The target was the FAD assembly factor SdhE from Chromatiaceae, and the starting design was a 116-residue nanobody that could not be placed on it with any confidence. Nothing was measured in the laboratory; all structures and effects described here were computed.

Target sequence: MDHATAHLSGSSAIDEEEKRRLRWSCRRGLLELEHLLGGFLDTGFERLSPAERQAFTALLAEDDQRLNDWFFGRSLPCDPQRRALIARILAEVSVLPPPADP

Starting design: QVQLVESGGGLVQPGGRLRLSCAASGFTSPILIMQWYRQSPGTERELVAAIYISVGLTDYGDSVKGRFTISRDNAKTTVYLEMNSLKPEDTATYYCSAAIVRRRYWGRGTQVTVSS

Co-folded model of the target and the binder:
Amino acid sequence: MDHATAHLSGSSAIDEEEKRRLRWSCRRGLLELEHLLGGFLDTGFERLSPAERQAFTALLAEDDQRLNDWFFGRSLPCDPQRRALIARILAEVSVLPPPADP
Amino acid sequence: QVQLVESGGGLVQPGGRLRLSCAASGFTSPILIMQWYRQSPGTERELVAAIYISVGLTDYGDSVKGRFTISRDNAKTTVYLEMNSLKPEDTATYYCSAAIVRRRYWGRGTQVTVSS
Repeated sequence: MDHATAHLSGSSAIDEEEKRRLRWSCRRGLLELEHLLGGFLDTGFERLSPAERQAFTALLAEDDQRLNDWFFGRSLPCDPQRRALIARILAEVSVLPPPADP
Repeated sequence: QVQLVESGGGLVQPGGRLRLSCAASGFTSPILIMQWYRQSPGTERELVAAIYISVGLTDYGDSVKGRFTISRDNAKTTVYLEMNSLKPEDTATYYCSAAIVRRRYWGRGTQVTVSS
């Protein structure tokens, strides 16, 4: 067995069962919130550090009202790290390539 | 129908100031980020400023940091760019952008010209 192969699979990979469980946790009673969270799981979650992944998982434990208020501007979480995570989630699912020249 | 309408561009002398506005209408989903971009003829479009609407965080391009301020009016879905200490290098067409989940919209742009 190749030492490099065993090491490469460990620290940055997300197993498929964990991602499936996280996707279930992204389901929400509000469709826009579900699309936002699921979209981030698809496009940005794998680039998070292990600590940031734990923070995302903890964020998913919040109820829909709290998340809706935070993501859509009705209130602001007190924790600066949570505010930064929310901004990163918004950037990852909202940012598109620049448009063609006008 | 979704629209972004920029206003406030014009001709100004170096050292002057301008305030751009971008009014968003017709959105049925929450706007998550609003941004200002600019482009001069023969150059690539560059990010000027961004505001993450829900959390109020802002970000700026290096060339405008300290001189430009982005702000918002949540009740009216309008975003402003206060431009101070304007330089000839700030001459460009300024474009407003608004993003919702997985989609981005652009305005038609407003011209800013800084000339002595």

Residues are numbered sequentially along each chain, not by an antibody scheme. Each candidate was made from, and compared with, the parent sequence, meaning the best design up to that point.

### Candidate 1

R102W, in the nanobody's CDR3, was predicted to strengthen binding. The complex now had a defined pose, with Trp102 against Leu31, Glu32 and His35 of a target helix. A broad ring probably covered this patch better than a flexible, charged arginine could. The candidate became the parent sequence.

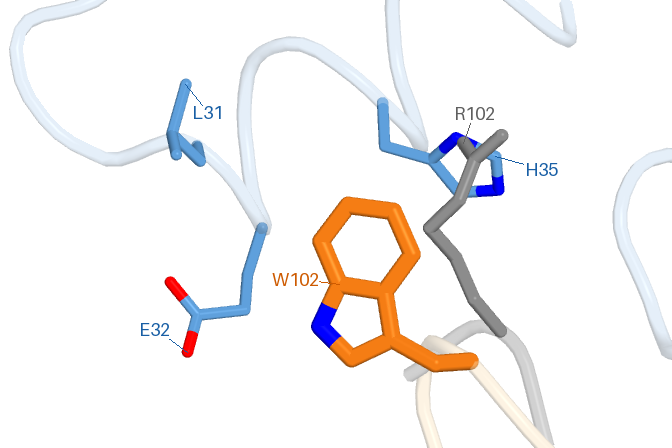
R102W beside target Leu31, Glu32 and His35, with the old binder laid onto the new pose (old side chain gray, new orange, target blue). The close-ups each come from a single predicted structure, whose polar contacts are dashed; the discussion ignores those that don't recur across predictions.

### Candidate 2

With I33V in CDR1 and R103V in CDR3, predicted affinity was much higher. Val33 kept the isoleucine's contact with target Leu90, while Val103 lost the arginine's faint contact with target Val95. Nanobody Leu32 also reached target Leu36. The shorter side chain at 33 may have let CDR1 settle closer, although neither mutation was tested alone. Both were carried forward.

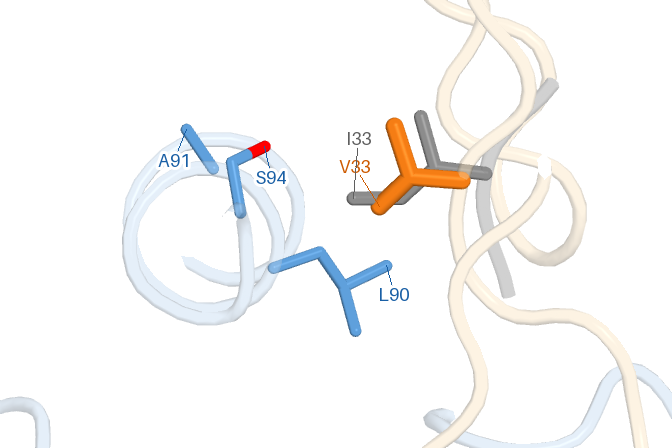
I33V with target Leu90, Ala91 and Ser94.

### Candidate 3

L57F in CDR2, combined with R104Q in CDR3, was predicted to bind far worse. Phe57 added target Ala84 to the leucine's contacts with Arg83 and Ala87. Gln104, however, gave up the arginine's hydrogen bond and packing with target Ser94, and nanobody Leu32 lost target Val93. Either mutation could have been responsible, and the parent sequence was kept.

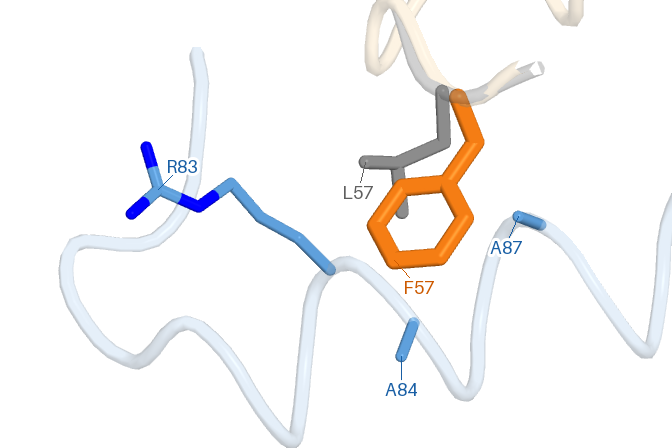
L57F with target Arg83, Ala84 and Ala87.

### Candidate 4

S54D in CDR2 and A99R in CDR3 were together expected to reduce affinity sharply, and no reliable pose remained. Ser54 had hydrogen-bonded to the backbone of target Trp70 and Phe71 and lain against Phe71 and Phe72, while Ala99 had grazed target Val93. Aspartate cannot donate a hydrogen bond as serine does, and both mutations put charges near hydrophobic side chains.

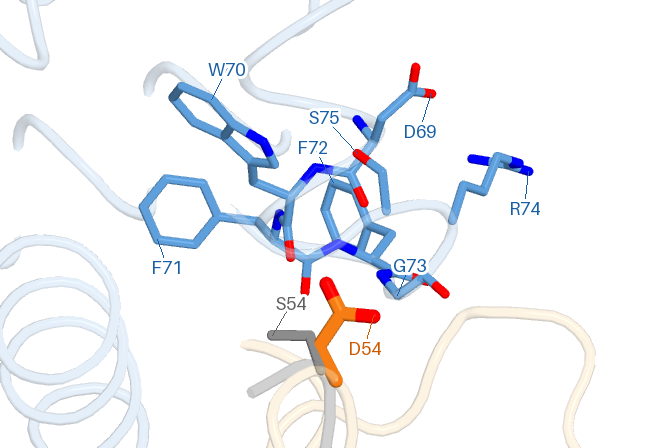
S54D near target Trp70, Phe71 and Phe72, with the variant laid onto the earlier design's pose.

### Candidate 5

V33K alone, in CDR1, made predicted binding much weaker. Val33 had rested on target Leu90, whereas the lysine variant could not be positioned reliably. A long, charged side chain was probably a poor substitute in this small hydrophobic contact.

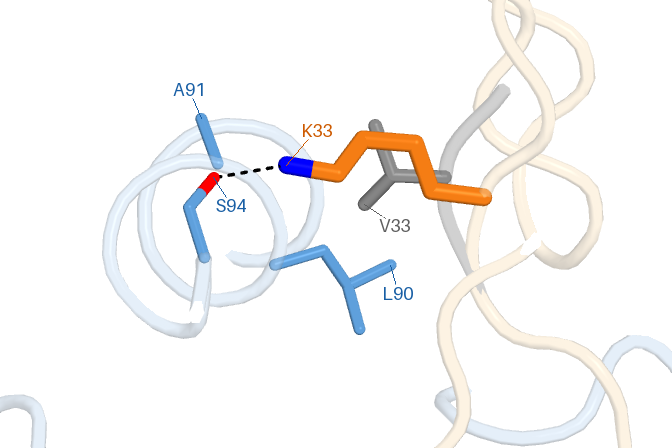
V33K with target Leu90, Ala91 and Ser94.

### Candidate 6

The combination of V55Y in CDR2 with V101H and R104T in CDR3 was predicted to be very harmful, leaving the pose uncertain. Val55 had nestled among target Leu76, Arg83, Ile86 and Ala87, and Val101 against target Glu32, His35 and Phe72. Rings may have crowded these sites, but Arg104 and its hydrogen bond to target Ser94 were removed too.

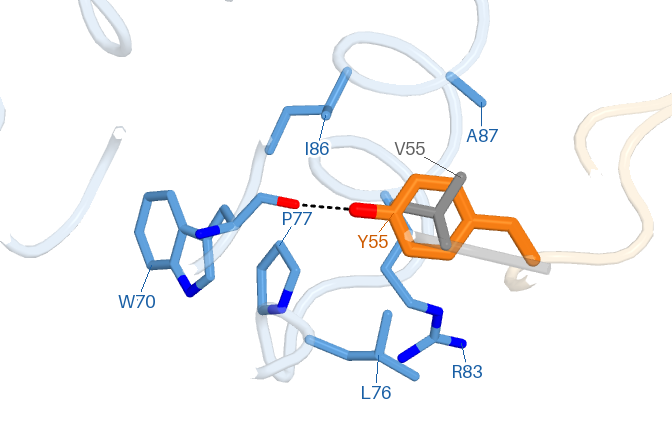
V55Y with target Leu76, Arg83, Ile86 and Ala87.

### Candidate 7

Y52F and L57P in CDR2, with V101I in CDR3, gave a much lower predicted affinity. No dependable pose replaced the parent's, in which Tyr52 covered target Ala87, Leu90 and Ala91 and Leu57 met target Arg83 and Ala87. Proline may have distorted CDR2, though the missing hydroxyl at 52 or the extra carbon at 101 could also have mattered.

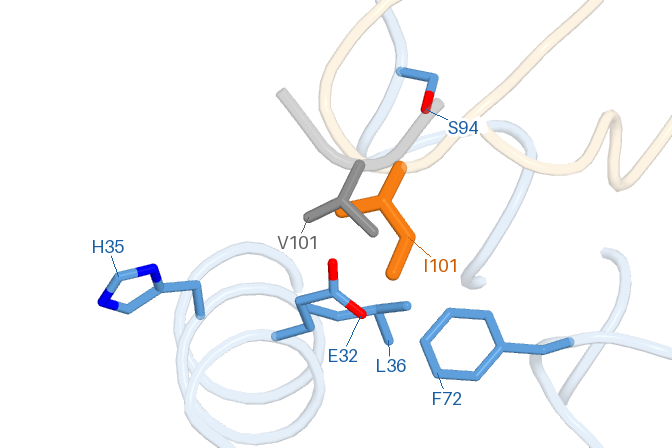
V101I with target Glu32, His35, Leu36 and Phe72.

### Candidate 8

A candidate carrying L32V, S54V and W102L, one in each CDR, was predicted to bind much worse and had no settled pose. Leu32 had bridged target Leu36, Phe72, Leu90 and Val93, a span that valine may be too short to cover. The serine hydroxyl at 54 and the ring against target His35 were lost as well, so the cause was unresolved.

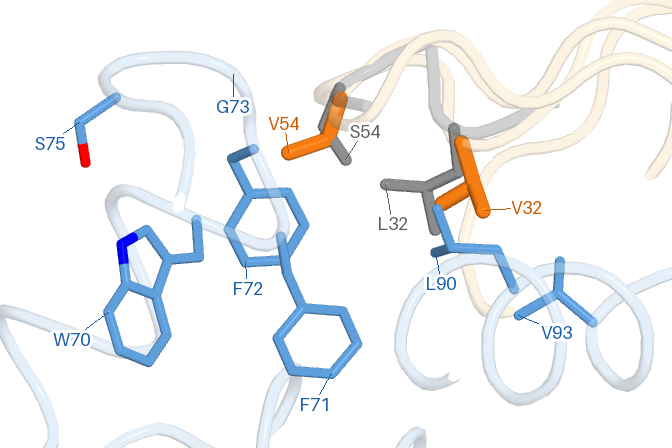
S54V and L32V near target Trp70, Phe71, Phe72, Leu90 and Val93, with the variant laid onto the earlier design's pose.

### Candidate 9

Predicted binding was far weaker with L32I in CDR1 and L57F in CDR2, and the pose became indeterminate. Isoleucine branches closer to the backbone than leucine and may have fitted poorly among target Leu36, Phe72, Leu90 and Val93. Phe57 had now appeared in two much weaker candidates, suggesting that a ring was unwelcome beside target Arg83 and Ala87, although it was never isolated.

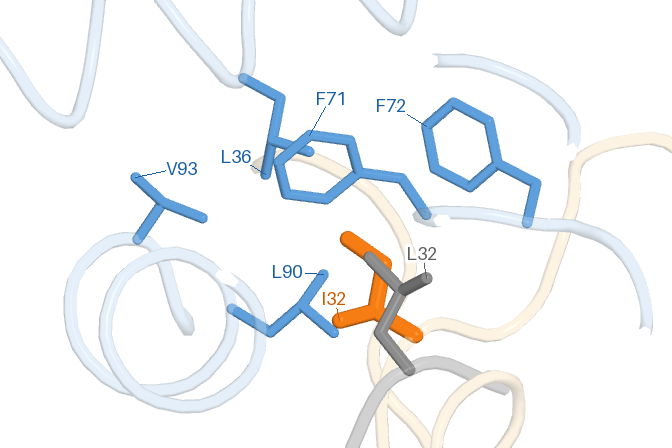
L32I with target Leu36, Phe72, Leu90 and Val93.

### Candidate 10

L32H in CDR1 and Y52G in CDR2 were expected to lower affinity greatly. The nanobody again lacked a reliable placement. Both original side chains had touched target Leu90, so introducing a polar ring and deleting an aromatic one plausibly disrupted the same hydrophobic patch from two sides.

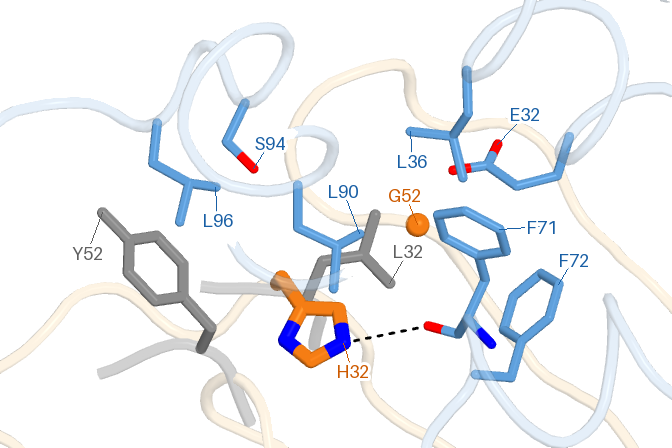
L32H and Y52G with target Leu36, Phe71, Phe72 and Leu90.

### Candidate 11

Three CDR3 mutations, I100L, W102N and R104Y, lowered predicted affinity. Leu100 lost a marginal contact with target Val93, and Asn102 only brushed target His35, where the tryptophan had packed. Tyr104 lay against target Ser94 and Pro97 without the arginine's hydrogen bond. Nanobody Leu32 and Val101 also lost target Val93 and His35, respectively, suggesting a generally looser fit.

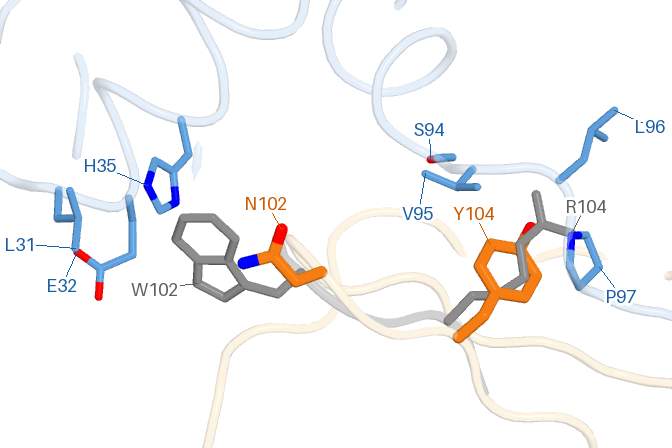
R104Y and W102N with target Glu32, His35, Ser94 and Pro97.

### Candidate 12

W102Y, V103R and R104Q, all in CDR3, were together predicted to enhance affinity. Tyr102 contacted target Glu32 as well as His35, whereas the parent's tryptophan had touched only His35. The restored Arg103, like the valine, made no lasting contact. Gln104 stayed against target Ser94 without a hydrogen bond, so that bond was dispensable here. The tyrosine's fit was a plausible but unproven source of the gain, and all three mutations entered the parent sequence.

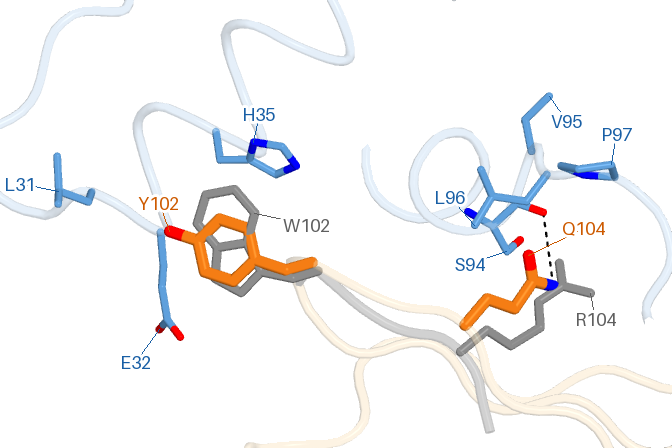
W102Y and R104Q with target Glu32, His35 and Ser94.

### Candidate 13

With Y102G and Q104R in CDR3, the nanobody was predicted to bind far worse. Gly102 retained only a trace of contact with target His35 and none with Glu32, and nanobody Leu32 lost target Leu36 and Val93. Arg104 formed a hydrogen bond to the backbone of target Ser94, which apparently did not offset the lost packing.

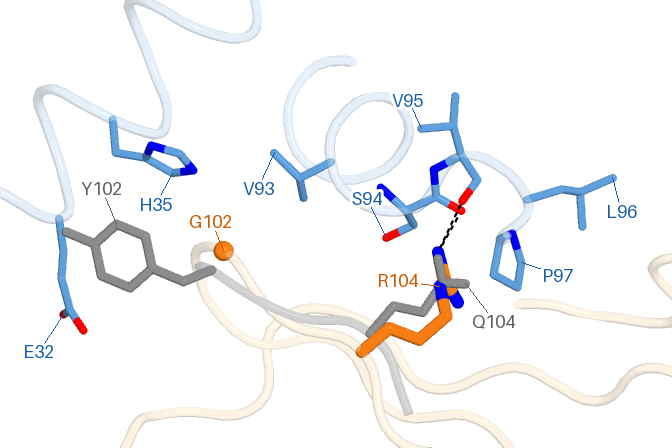
Q104R and Y102G with target Glu32, His35, Val93 and Ser94.

### Candidate 14

S54N in CDR2 with Y102F in CDR3 was predicted to be strongly harmful, and no trustworthy pose emerged. Phenylalanine preserved the ring that had met target Glu32 and His35 but lacked its hydroxyl. Asparagine may have been too large to reproduce the serine's hydrogen bonds to the backbone of target Trp70 and Phe71. The two effects could not be separated.

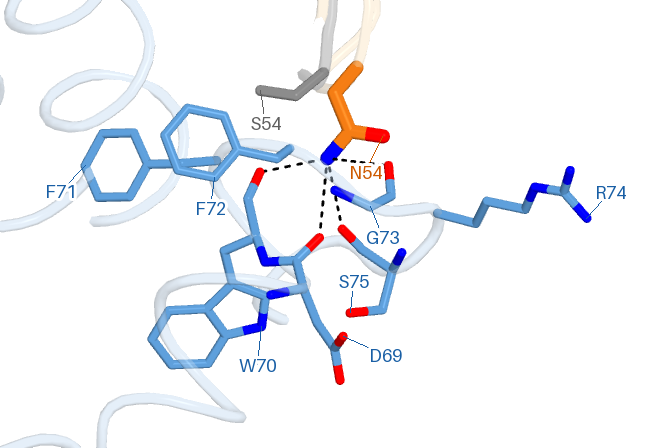
S54N with target Trp70, Phe71, Phe72 and Gly73.

### Candidate 15

Predicted affinity fell steeply with Y52E in CDR2 and A99I in CDR3, and the pose was no longer defined. Glutamate put a charge where the tyrosine had covered the nonpolar target residues Ala87, Leu90 and Ala91. Isoleucine may also have been too bulky for a position where alanine just reached target Val93.

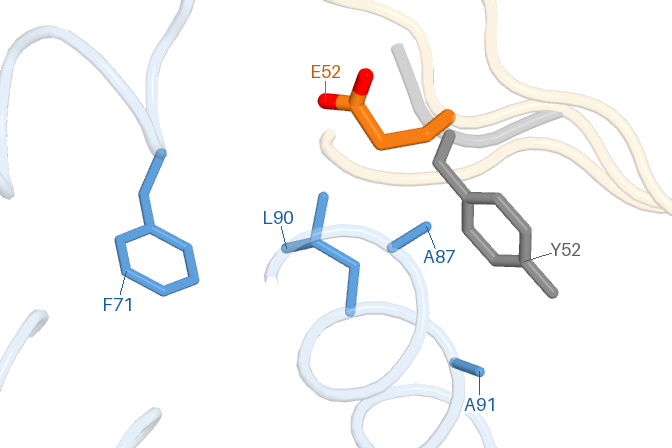
Y52E near target Ala87, Leu90 and Ala91, with the variant laid onto the earlier design's pose.

### Candidate 16

Y102D alone, in CDR3, weakened predicted binding. Asp102 scarcely met target His35 and lost target Glu32, whose negative charge may have repelled it. Nanobody Gln104 gained a hydrogen bond to the backbone of target Val95, and nanobody Trp106 reached target Pro97, but these did not compensate. This single change supported the value of the tyrosine.

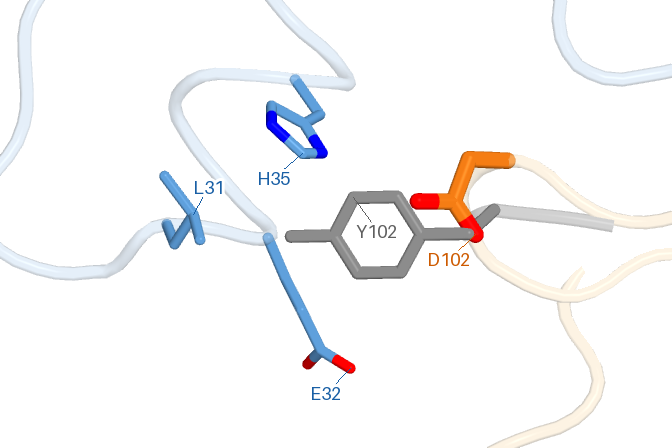
Y102D with target Leu31, Glu32 and His35.

### Candidate 17

L32W in CDR1 and S54M in CDR2 were predicted to weaken binding greatly, leaving no credible pose. Tryptophan may have overfilled the site between target Leu36, Phe72, Leu90 and Val93, while methionine could not replace the serine's hydrogen bonds to the target backbone. The parent sequence was retained.

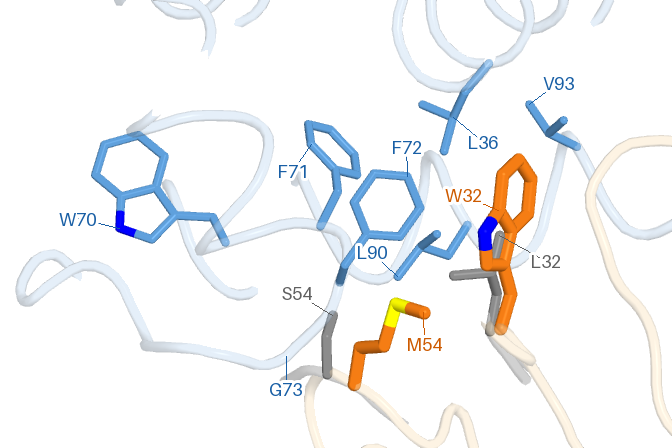
S54M and L32W with target Leu36, Trp70, Phe71, Phe72, Leu90 and Val93.

### The final design

Candidate 12 was the best design overall, with a confidently modelled interface and much stronger predicted binding than the start. Its net mutations were I33V, R102Y and R104Q, since position 103 had returned to arginine.

Final sequence: QVQLVESGGGLVQPGGRLRLSCAASGFTSPILVMQWYRQSPGTERELVAAIYISVGLTDYGDSVKGRFTISRDNAKTTVYLEMNSLKPEDTATYYCSAAIVYRQYWGRGTQVTVSS

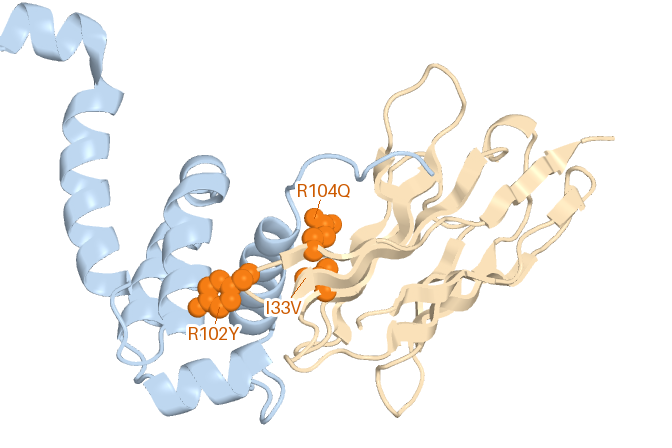
The final complex, with the target pale blue, the nanobody pale orange and side chains that differ from the start as orange spheres.

### What the predictions favored

The predictions favored compact hydrophobic side chains on this largely helical surface. Nanobody Leu32 bridged target Leu36, Phe72, Leu90 and Val93, with Pro30 on Phe72 and Val33 on Leu90. Nanobody Val55 and Leu57 covered the patch around target Arg83 and Ala87, and Val101 met target Glu32, His35, Leu36 and Phe72.

Tyrosine was favored at two nanobody positions: 52, over target Ala87, Leu90 and Ala91, and 102, against target Glu32 and His35, where tryptophan also served. The hydrogen bonds came from the small Ser54, to the backbone of target Trp70 and Phe71, and from nanobody Gln35, to target Ser94. Position 104 accepted arginine or glutamine depending on its neighbors, and 103 made no lasting contact.

The clearest things to avoid were lysine at 33 and aspartate at 102, each predicted to be harmful on its own. Every candidate altering nanobody position 32, 52, 54, 55, 57, 99 or 101 also had much lower predicted affinity, though always with several mutations at once. The predictions therefore favored preserving the size and shape of those side chains, keeping charges off the hydrophobic patch and retaining an aromatic ring against target His35.